Client: The target is an Hpt domain-containing protein from Alphaproteobacteria.

Target sequence: MPDKVIDFDHLEKYVAGDDALRDEILEIFTEQVDNLIQQFDVFQPDEGWKNTAHTLKGAARGVGAWNLGKLCEEAEKMVGPAPAKQEARATALVSLRHLARAAAEEANSLRMAEAG

Starting binder sequence: SEYTEGLTPLDKKELALRFKMVKIYAKIVEGLEKLGIEINQEFDDDELIEQVADKMENGPNAEEASEKYGDLLEELKKLNAELKEVIAAILAEE

Co-folded model of the target and the binder:
Amino acid sequence: MPDKVIDFDHLEKYVAGDDALRDEILEIFTEQVDNLIQQFDVFQPDEGWKNTAHTLKGAARGVGAWNLGKLCEEAEKMVGPAPAKQEARATALVSLRHLARAAAEEANSLRMAEAG
Amino acid sequence: SEYTEGLTPLDKKELALRFKMVKIYAKIVEGLEKLGIEINQEFDDDELIEQVADKMENGPNAEEASEKYGDLLEELKKLNAELKEVIAAILAEE
């Protein structure tokens, strides 16, 4: 079965047990994922690709989604005249969407469990 | 790598389409450059396809460019349309 995507111990330590703050952070993260994932394009200008990856990296690290953050860091470097840039971007984009969706689903499950 | 584990059939189809498009695009750009046609790669994929089509019709050596690469451009357009359908299906699952 899939491993947990969000480091709950990190997030709980950061919010110091404030459930309302945790849920707000998780909600903001889910909205960021939905917005940012749609901005990636294999052929887009380097600046757009890099900035989108950088922003998602920050969002991922903010909630303790370390693997997503690491993939974003790798994607952030897929710029310049590299011969295989677009192929690397294609792999990264599909992997980023998959992992970011899993993180957002986990964030929503955490919010819904607390609300129940 | 580990980040590709658990990809759905739609995700795999997206990846396959993107690899095909990257290879076809690279072949077209390389060929057009040999004919004196420069492609500005600072555009998204729809804009890139429109630029390629315009320069093949209106650029230097347009008749030769269309003869050599017109079929590849049509394949690229077809793949782009399939890609949009796959992405729409992926997003609808959310």

Consultant: All the structures and binding effects here come from computation rather than measurement.

Client: What does Gly6→Gln do in the binder?

Consultant: Gly6 sits in a loop, with no contacts to assign because the starting design has no reliable placement on the target. The mutant ranks lower. Its placement is also uncertain, so contacts cannot explain the drop.

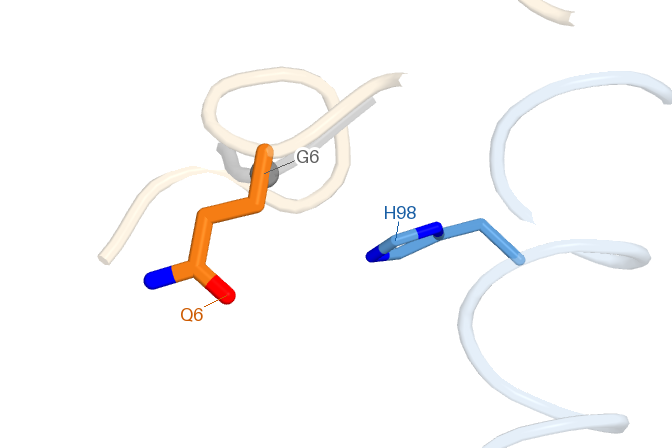
Gly6→Gln near target His98, with the old residue gray, the new one orange and the target's residues blue. In every panel, a dashed line is a polar contact in that particular model; some don't hold up in repeat predictions, and the text doesn't count them.

Client: And Leu7→Ala, next door?

Consultant: This shortens a loop leucine whose partners are likewise unknown. The predicted effect is negative, and no clear binding mode emerges. Losing hydrophobic surface is one possible cause.

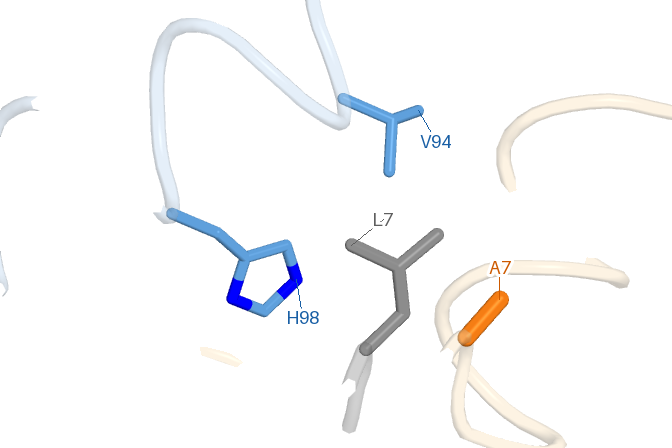
Leu7→Ala beside target Val94 and His98.

Client: What about Glu14→Trp?

Consultant: Glu14, in helix 1, has no dependable contacts at this stage. Trading its charge for a large aromatic ring is computed to be unfavorable. The docking stays too uncertain to say why.

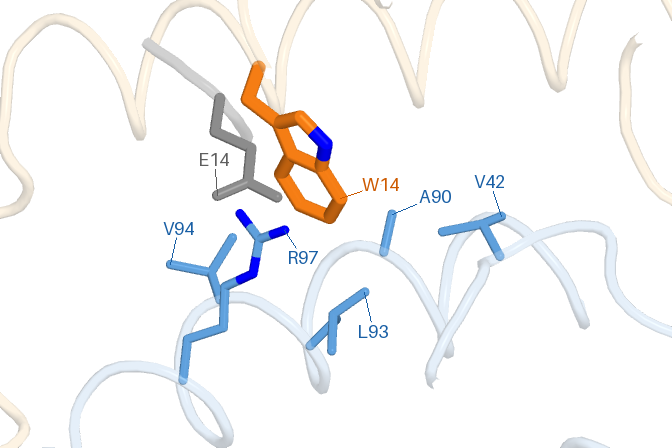
Glu14→Trp with target Val42, Ala90, Leu93, Val94 and Arg97.

Client: How does Leu7→Arg fare?

Consultant: It puts a positive charge in place of that same loop leucine, and ranks worse, again without a settled pose. Since alanine and arginine both fall short, the position may prefer a sizable nonpolar side chain.

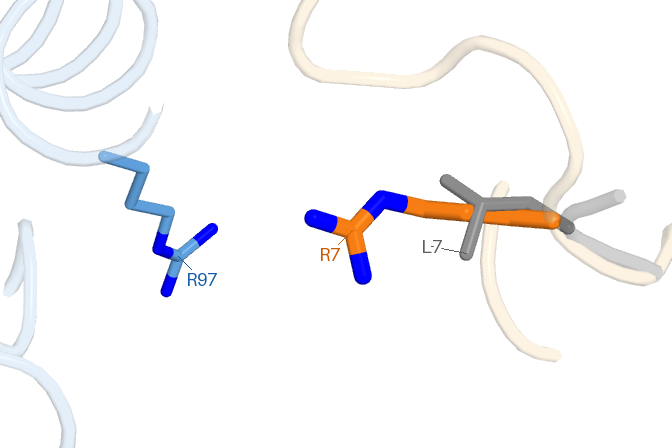
Leu7→Arg near target Arg97, with the old binder overlaid on the new pose.

Client: Does Glu42→Arg change anything?

Consultant: It reverses the charge of a loop residue with no established partner. The mutant ranks lower, and there is no trustworthy interface to interpret.

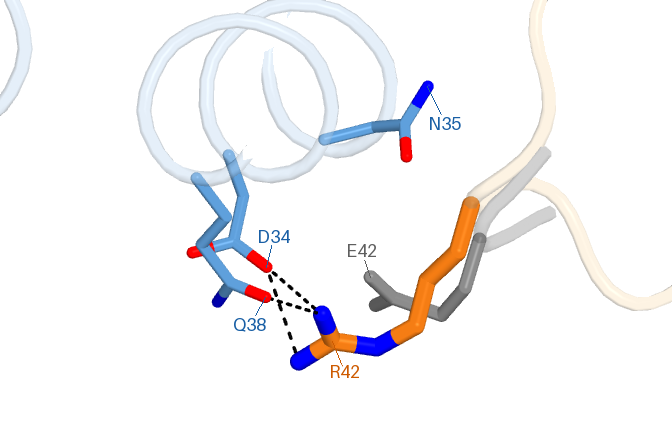
Glu42→Arg near target Asp34, Asn35 and Gln38, with the old binder overlaid on the new pose.

Client: And the same reversal in helix 1, Glu14→Arg?

Consultant: The parent is still the starting design, so Glu14's contacts remain undefined. The predicted effect is negative, with the pose unresolved. Both replacements here remove an acid, which may be what matters.

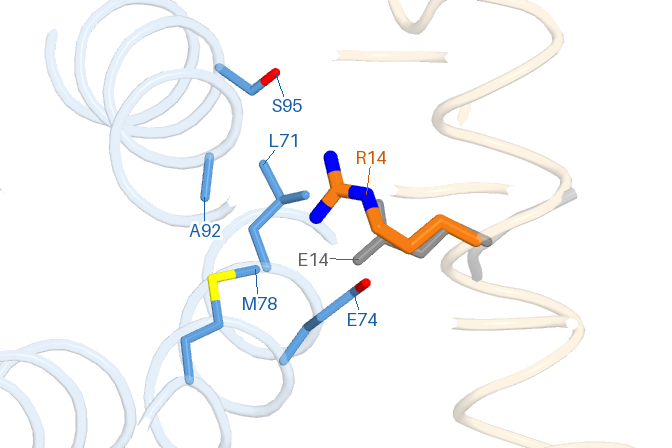
Glu14→Arg near target Leu71, Glu74 and Met78, with the old binder overlaid on the new pose.

Client: What happens with Glu2→Phe?

Consultant: Glu2 lies in the N-terminal loop, also without assignable contacts. This mutant ranks higher and becomes the parent. The binder now takes a defined pose, with Phe2 against target Leu71. An aromatic ring probably suits that hydrophobic side chain better than a carboxylate does.

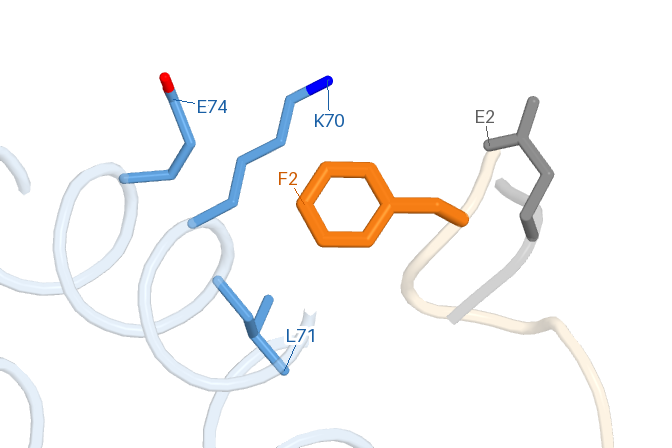
Glu2→Phe with target Lys70, Leu71 and Glu74.

Client: On that parent, what does Asp45→Thr do?

Consultant: Asp45, in helix 2, rests on target Phe43 and makes a backbone hydrogen bond to target Asp41, but the two negative charges sit close together. The mutant ranks far better and is carried forward. Thr45 keeps both contacts and adds another hydrogen bond to target Asp41, so it likely replaces repulsion with attraction. Elsewhere, binder Tyr3, Arg18 and Asp44 gain contacts with target Leu99, Val42 and Asp41, respectively.

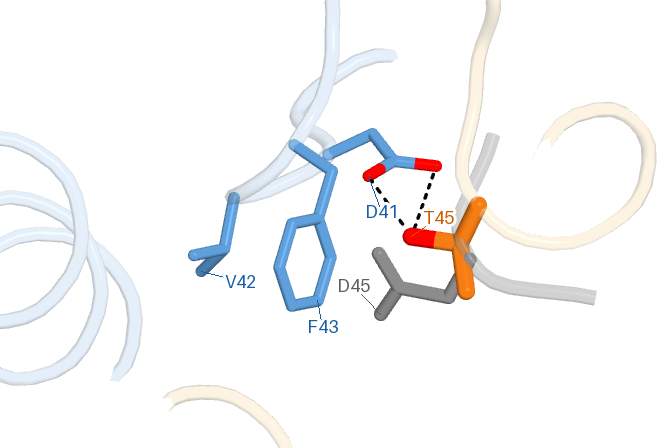
Asp45→Thr beside target Asp41, Val42 and Phe43.

Client: What about Tyr25→Gln?

Consultant: Tyr25, in helix 1, lies against target Phe43. The mutation is computed to be strongly unfavorable. Glutamine still reaches that ring, but is probably a poor substitute for an aromatic partner. Binder Asp44 and Leu91 also lose contact with target Asp41 and Arg101, while binder Glu42 gains a salt bridge to target Lys85 but approaches the like-charged target Asp46.

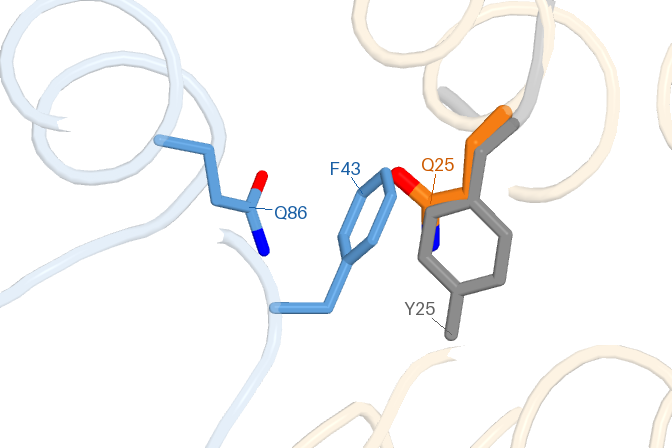
Tyr25→Gln with target Phe43 and Gln86.

Client: How does Asp11→Glu compare?

Consultant: Asp11, in helix 1, touches target Val94 and hydrogen-bonds to target His98. The predicted effect is positive, making this the new parent. Glu11 keeps the hydrogen bond and now packs against that histidine instead of the valine, while binder Ala26 meets target Pro83. The extra methylene may let the acid reach its partner more comfortably.

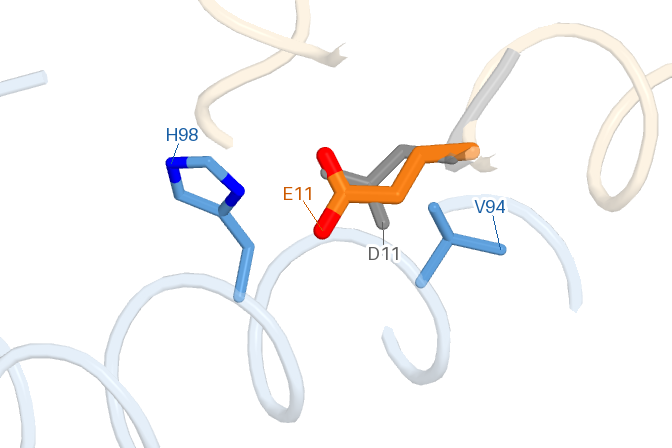
Asp11→Glu beside target Val94 and His98.

Client: And Gln41→Tyr?

Consultant: The binder's Gln41 is a loop residue that only grazes target Phe43 and Pro45. The mutant ranks far lower. Tyrosine merely brushes the proline, and binder Asp44 loses its contact with target Asp41. The ring may disturb the loop, though these small changes hardly explain so large a drop.

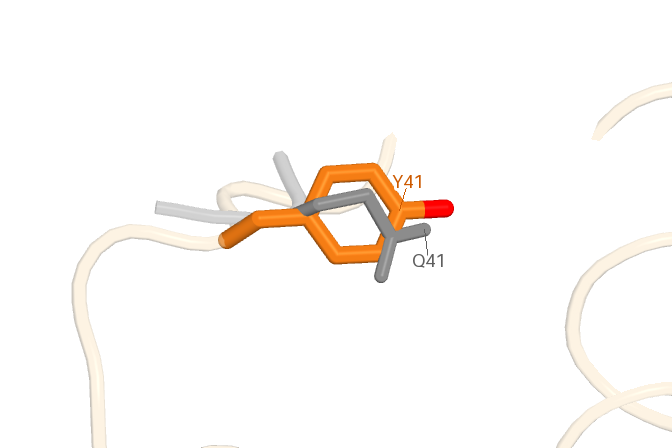
Gln41→Tyr, with no target residue close enough to be drawn.

Client: What does Glu82→Lys do?

Consultant: Glu82, in helix 3, has no persistent contact with the target. The ranking is essentially unchanged, and the parent stays. Lysine finds no steady partner either, which probably explains why the charge matters little.

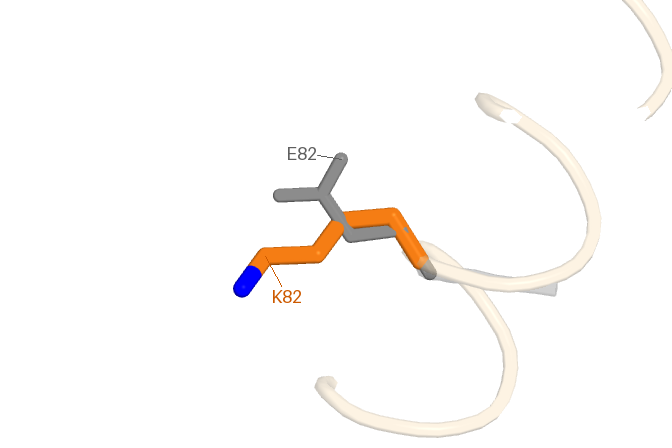
Glu82→Lys, with no target residue near enough to show.

Client: What about Arg18→Pro?

Consultant: Arg18, in helix 1, lies across target Val42, Ala90 and Leu93, though near the positive charge of target Arg97. The predicted effect is strongly negative. Proline retains only the valine contact, and the pose shifts. Binder Leu7 leaves target Val94 and His98, and binder Glu11 loses its hydrogen bond. New contacts, including a salt bridge from binder Glu14 to target Arg101, do not compensate. Proline likely distorts the helix as well as removing a long packing surface.

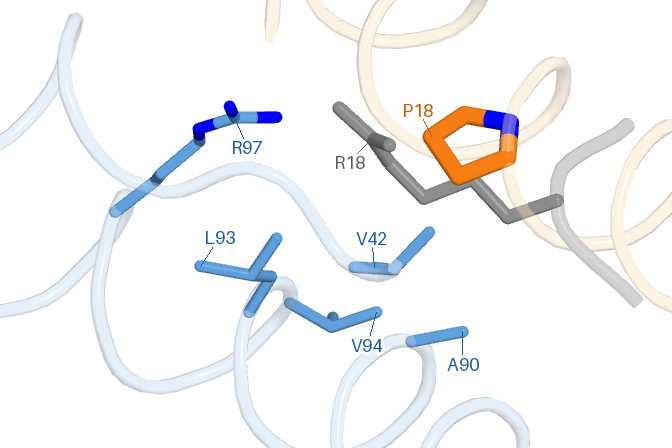
Arg18→Pro with target Val42, Ala90, Leu93, Val94 and Arg97.

Client: And a proline in a loop, Asp44→Pro?

Consultant: Asp44, just before helix 2, touches target Asp41 despite their shared charge. The mutant ranks far worse and can no longer be placed reliably. Proline may restrict the backbone leading into the helix, but no dependable contacts support that guess.

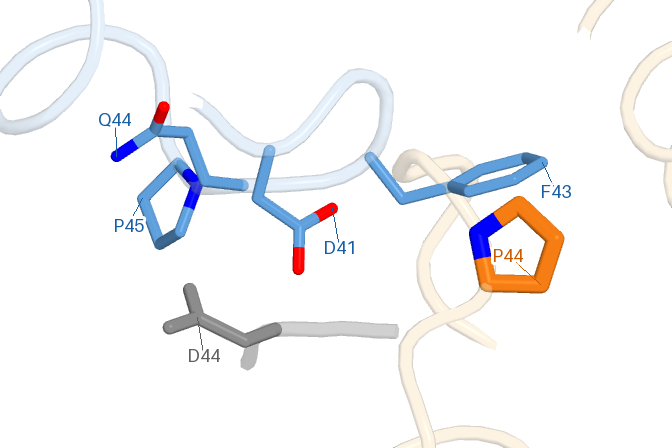
Asp44→Pro overlaid on the parent's pose, with target Asp41, Phe43, Gln44 and Pro45.

Client: How does Thr45→Asn fare?

Consultant: Thr45 contacts target Phe43 and hydrogen-bonds to target Asp41 through both backbone and side chain. The swap is computed to be highly unfavorable. Asn45 keeps the packing and backbone bond but lacks the side-chain bond, and binder Asp44 loses its contact too. Since asparagine is neutral, threonine's advantage over aspartate probably involves its hydroxyl and shape as well as charge removal.

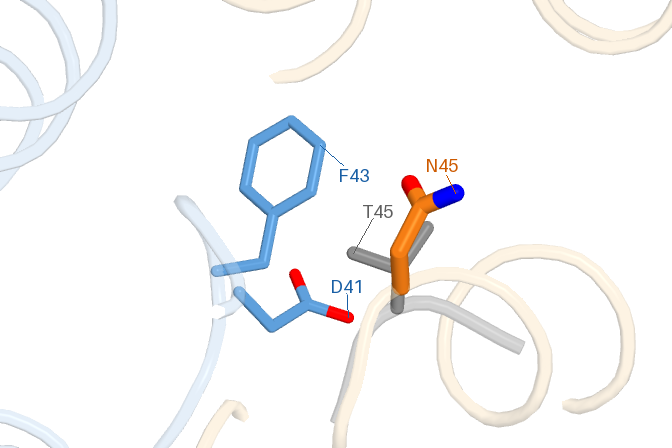
Thr45→Asn beside target Asp41 and Phe43.

Client: What happens with Tyr3→Phe?

Consultant: Tyr3, in the N-terminal loop, makes only glancing contact with target Ser95. The predicted effect is neutral, so the parent keeps tyrosine. Phe3 nestles against target Met1, Ser95 and His98, with a backbone hydrogen bond to the serine. However, binder Leu15, Ala26 and Asp44 lose contact with target Thr91, Pro83 and Asp41, so gains and losses may cancel.

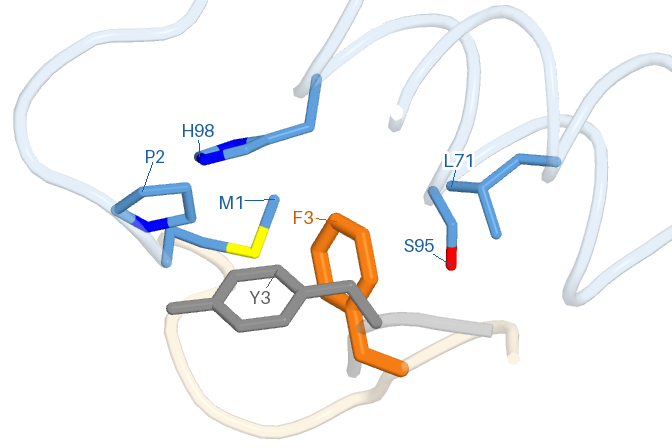
Tyr3→Phe with target Met1, Pro2, Leu71, Ser95 and His98.

Client: And Phe19→His?

Consultant: Phe19, in helix 1, leans on target Glu87 and Ala90. The mutant ranks about level with the parent and is not retained. His19 preserves both contacts and hydrogen-bonds to target Thr91, perhaps offset by binder Leu15 slipping off target Ala90.

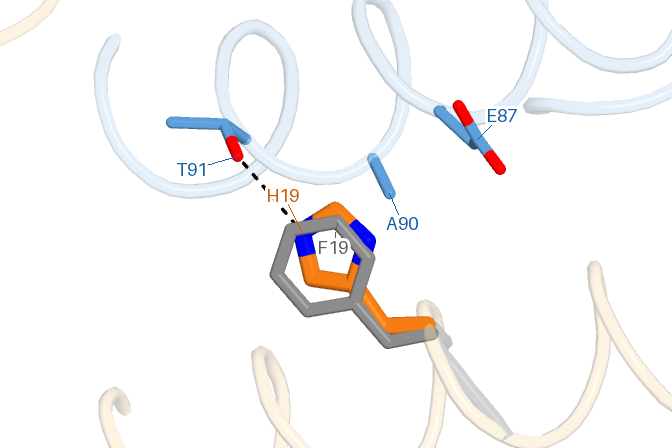
Phe19→His beside target Glu87, Ala90 and Thr91.

Client: Which design ranks best overall?

Consultant: The one carrying Glu2→Phe + Asp11→Glu + Asp45→Thr. It ranks far higher than the start and has a confidently predicted interface.

Its sequence is: SFYTEGLTPLEKKELALRFKMVKIYAKIVEGLEKLGIEINQEFDTDELIEQVADKMENGPNAEEASEKYGDLLEELKKLNAELKEVIAAILAEE

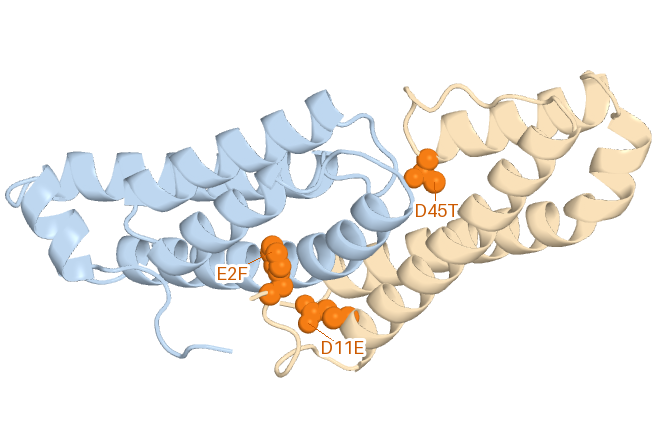
The final complex, with the target pale blue, the binder pale orange and side chains that differ from the start as orange spheres.

Client: So what does this target want from a binder?

Consultant: At the target's Asp41–Phe43 loop, the predictions favor threonine at binder position 45, hydrogen-bonding to the acid, over aspartate or asparagine. They also favor aromatic Tyr25 on the binder, which joins its Val22 and Leu48 around target Phe43.

Along the target helix bearing Ala90, Val94 and His98, the modelled interface uses nonpolar packing from binder Leu7, Leu15 and Phe19, plus the long side chain of Arg18. Histidine is tolerated at binder position 19. Acids suit binder positions 11 and 14, with Glu11 hydrogen-bonding to target His98 and Glu14 forming a salt bridge to target Arg97. A hydrophobic ring at binder position 2 covers target Leu71, and the binder's C-terminal end makes polar contacts with target Arg101.

The predictions argue against proline at binder positions 18 and 44, tyrosine at 41, glutamine at 6 and 25, arginine at 42, and small or charged replacements for Leu7. Extra local contacts appear to bring little when packing is lost elsewhere.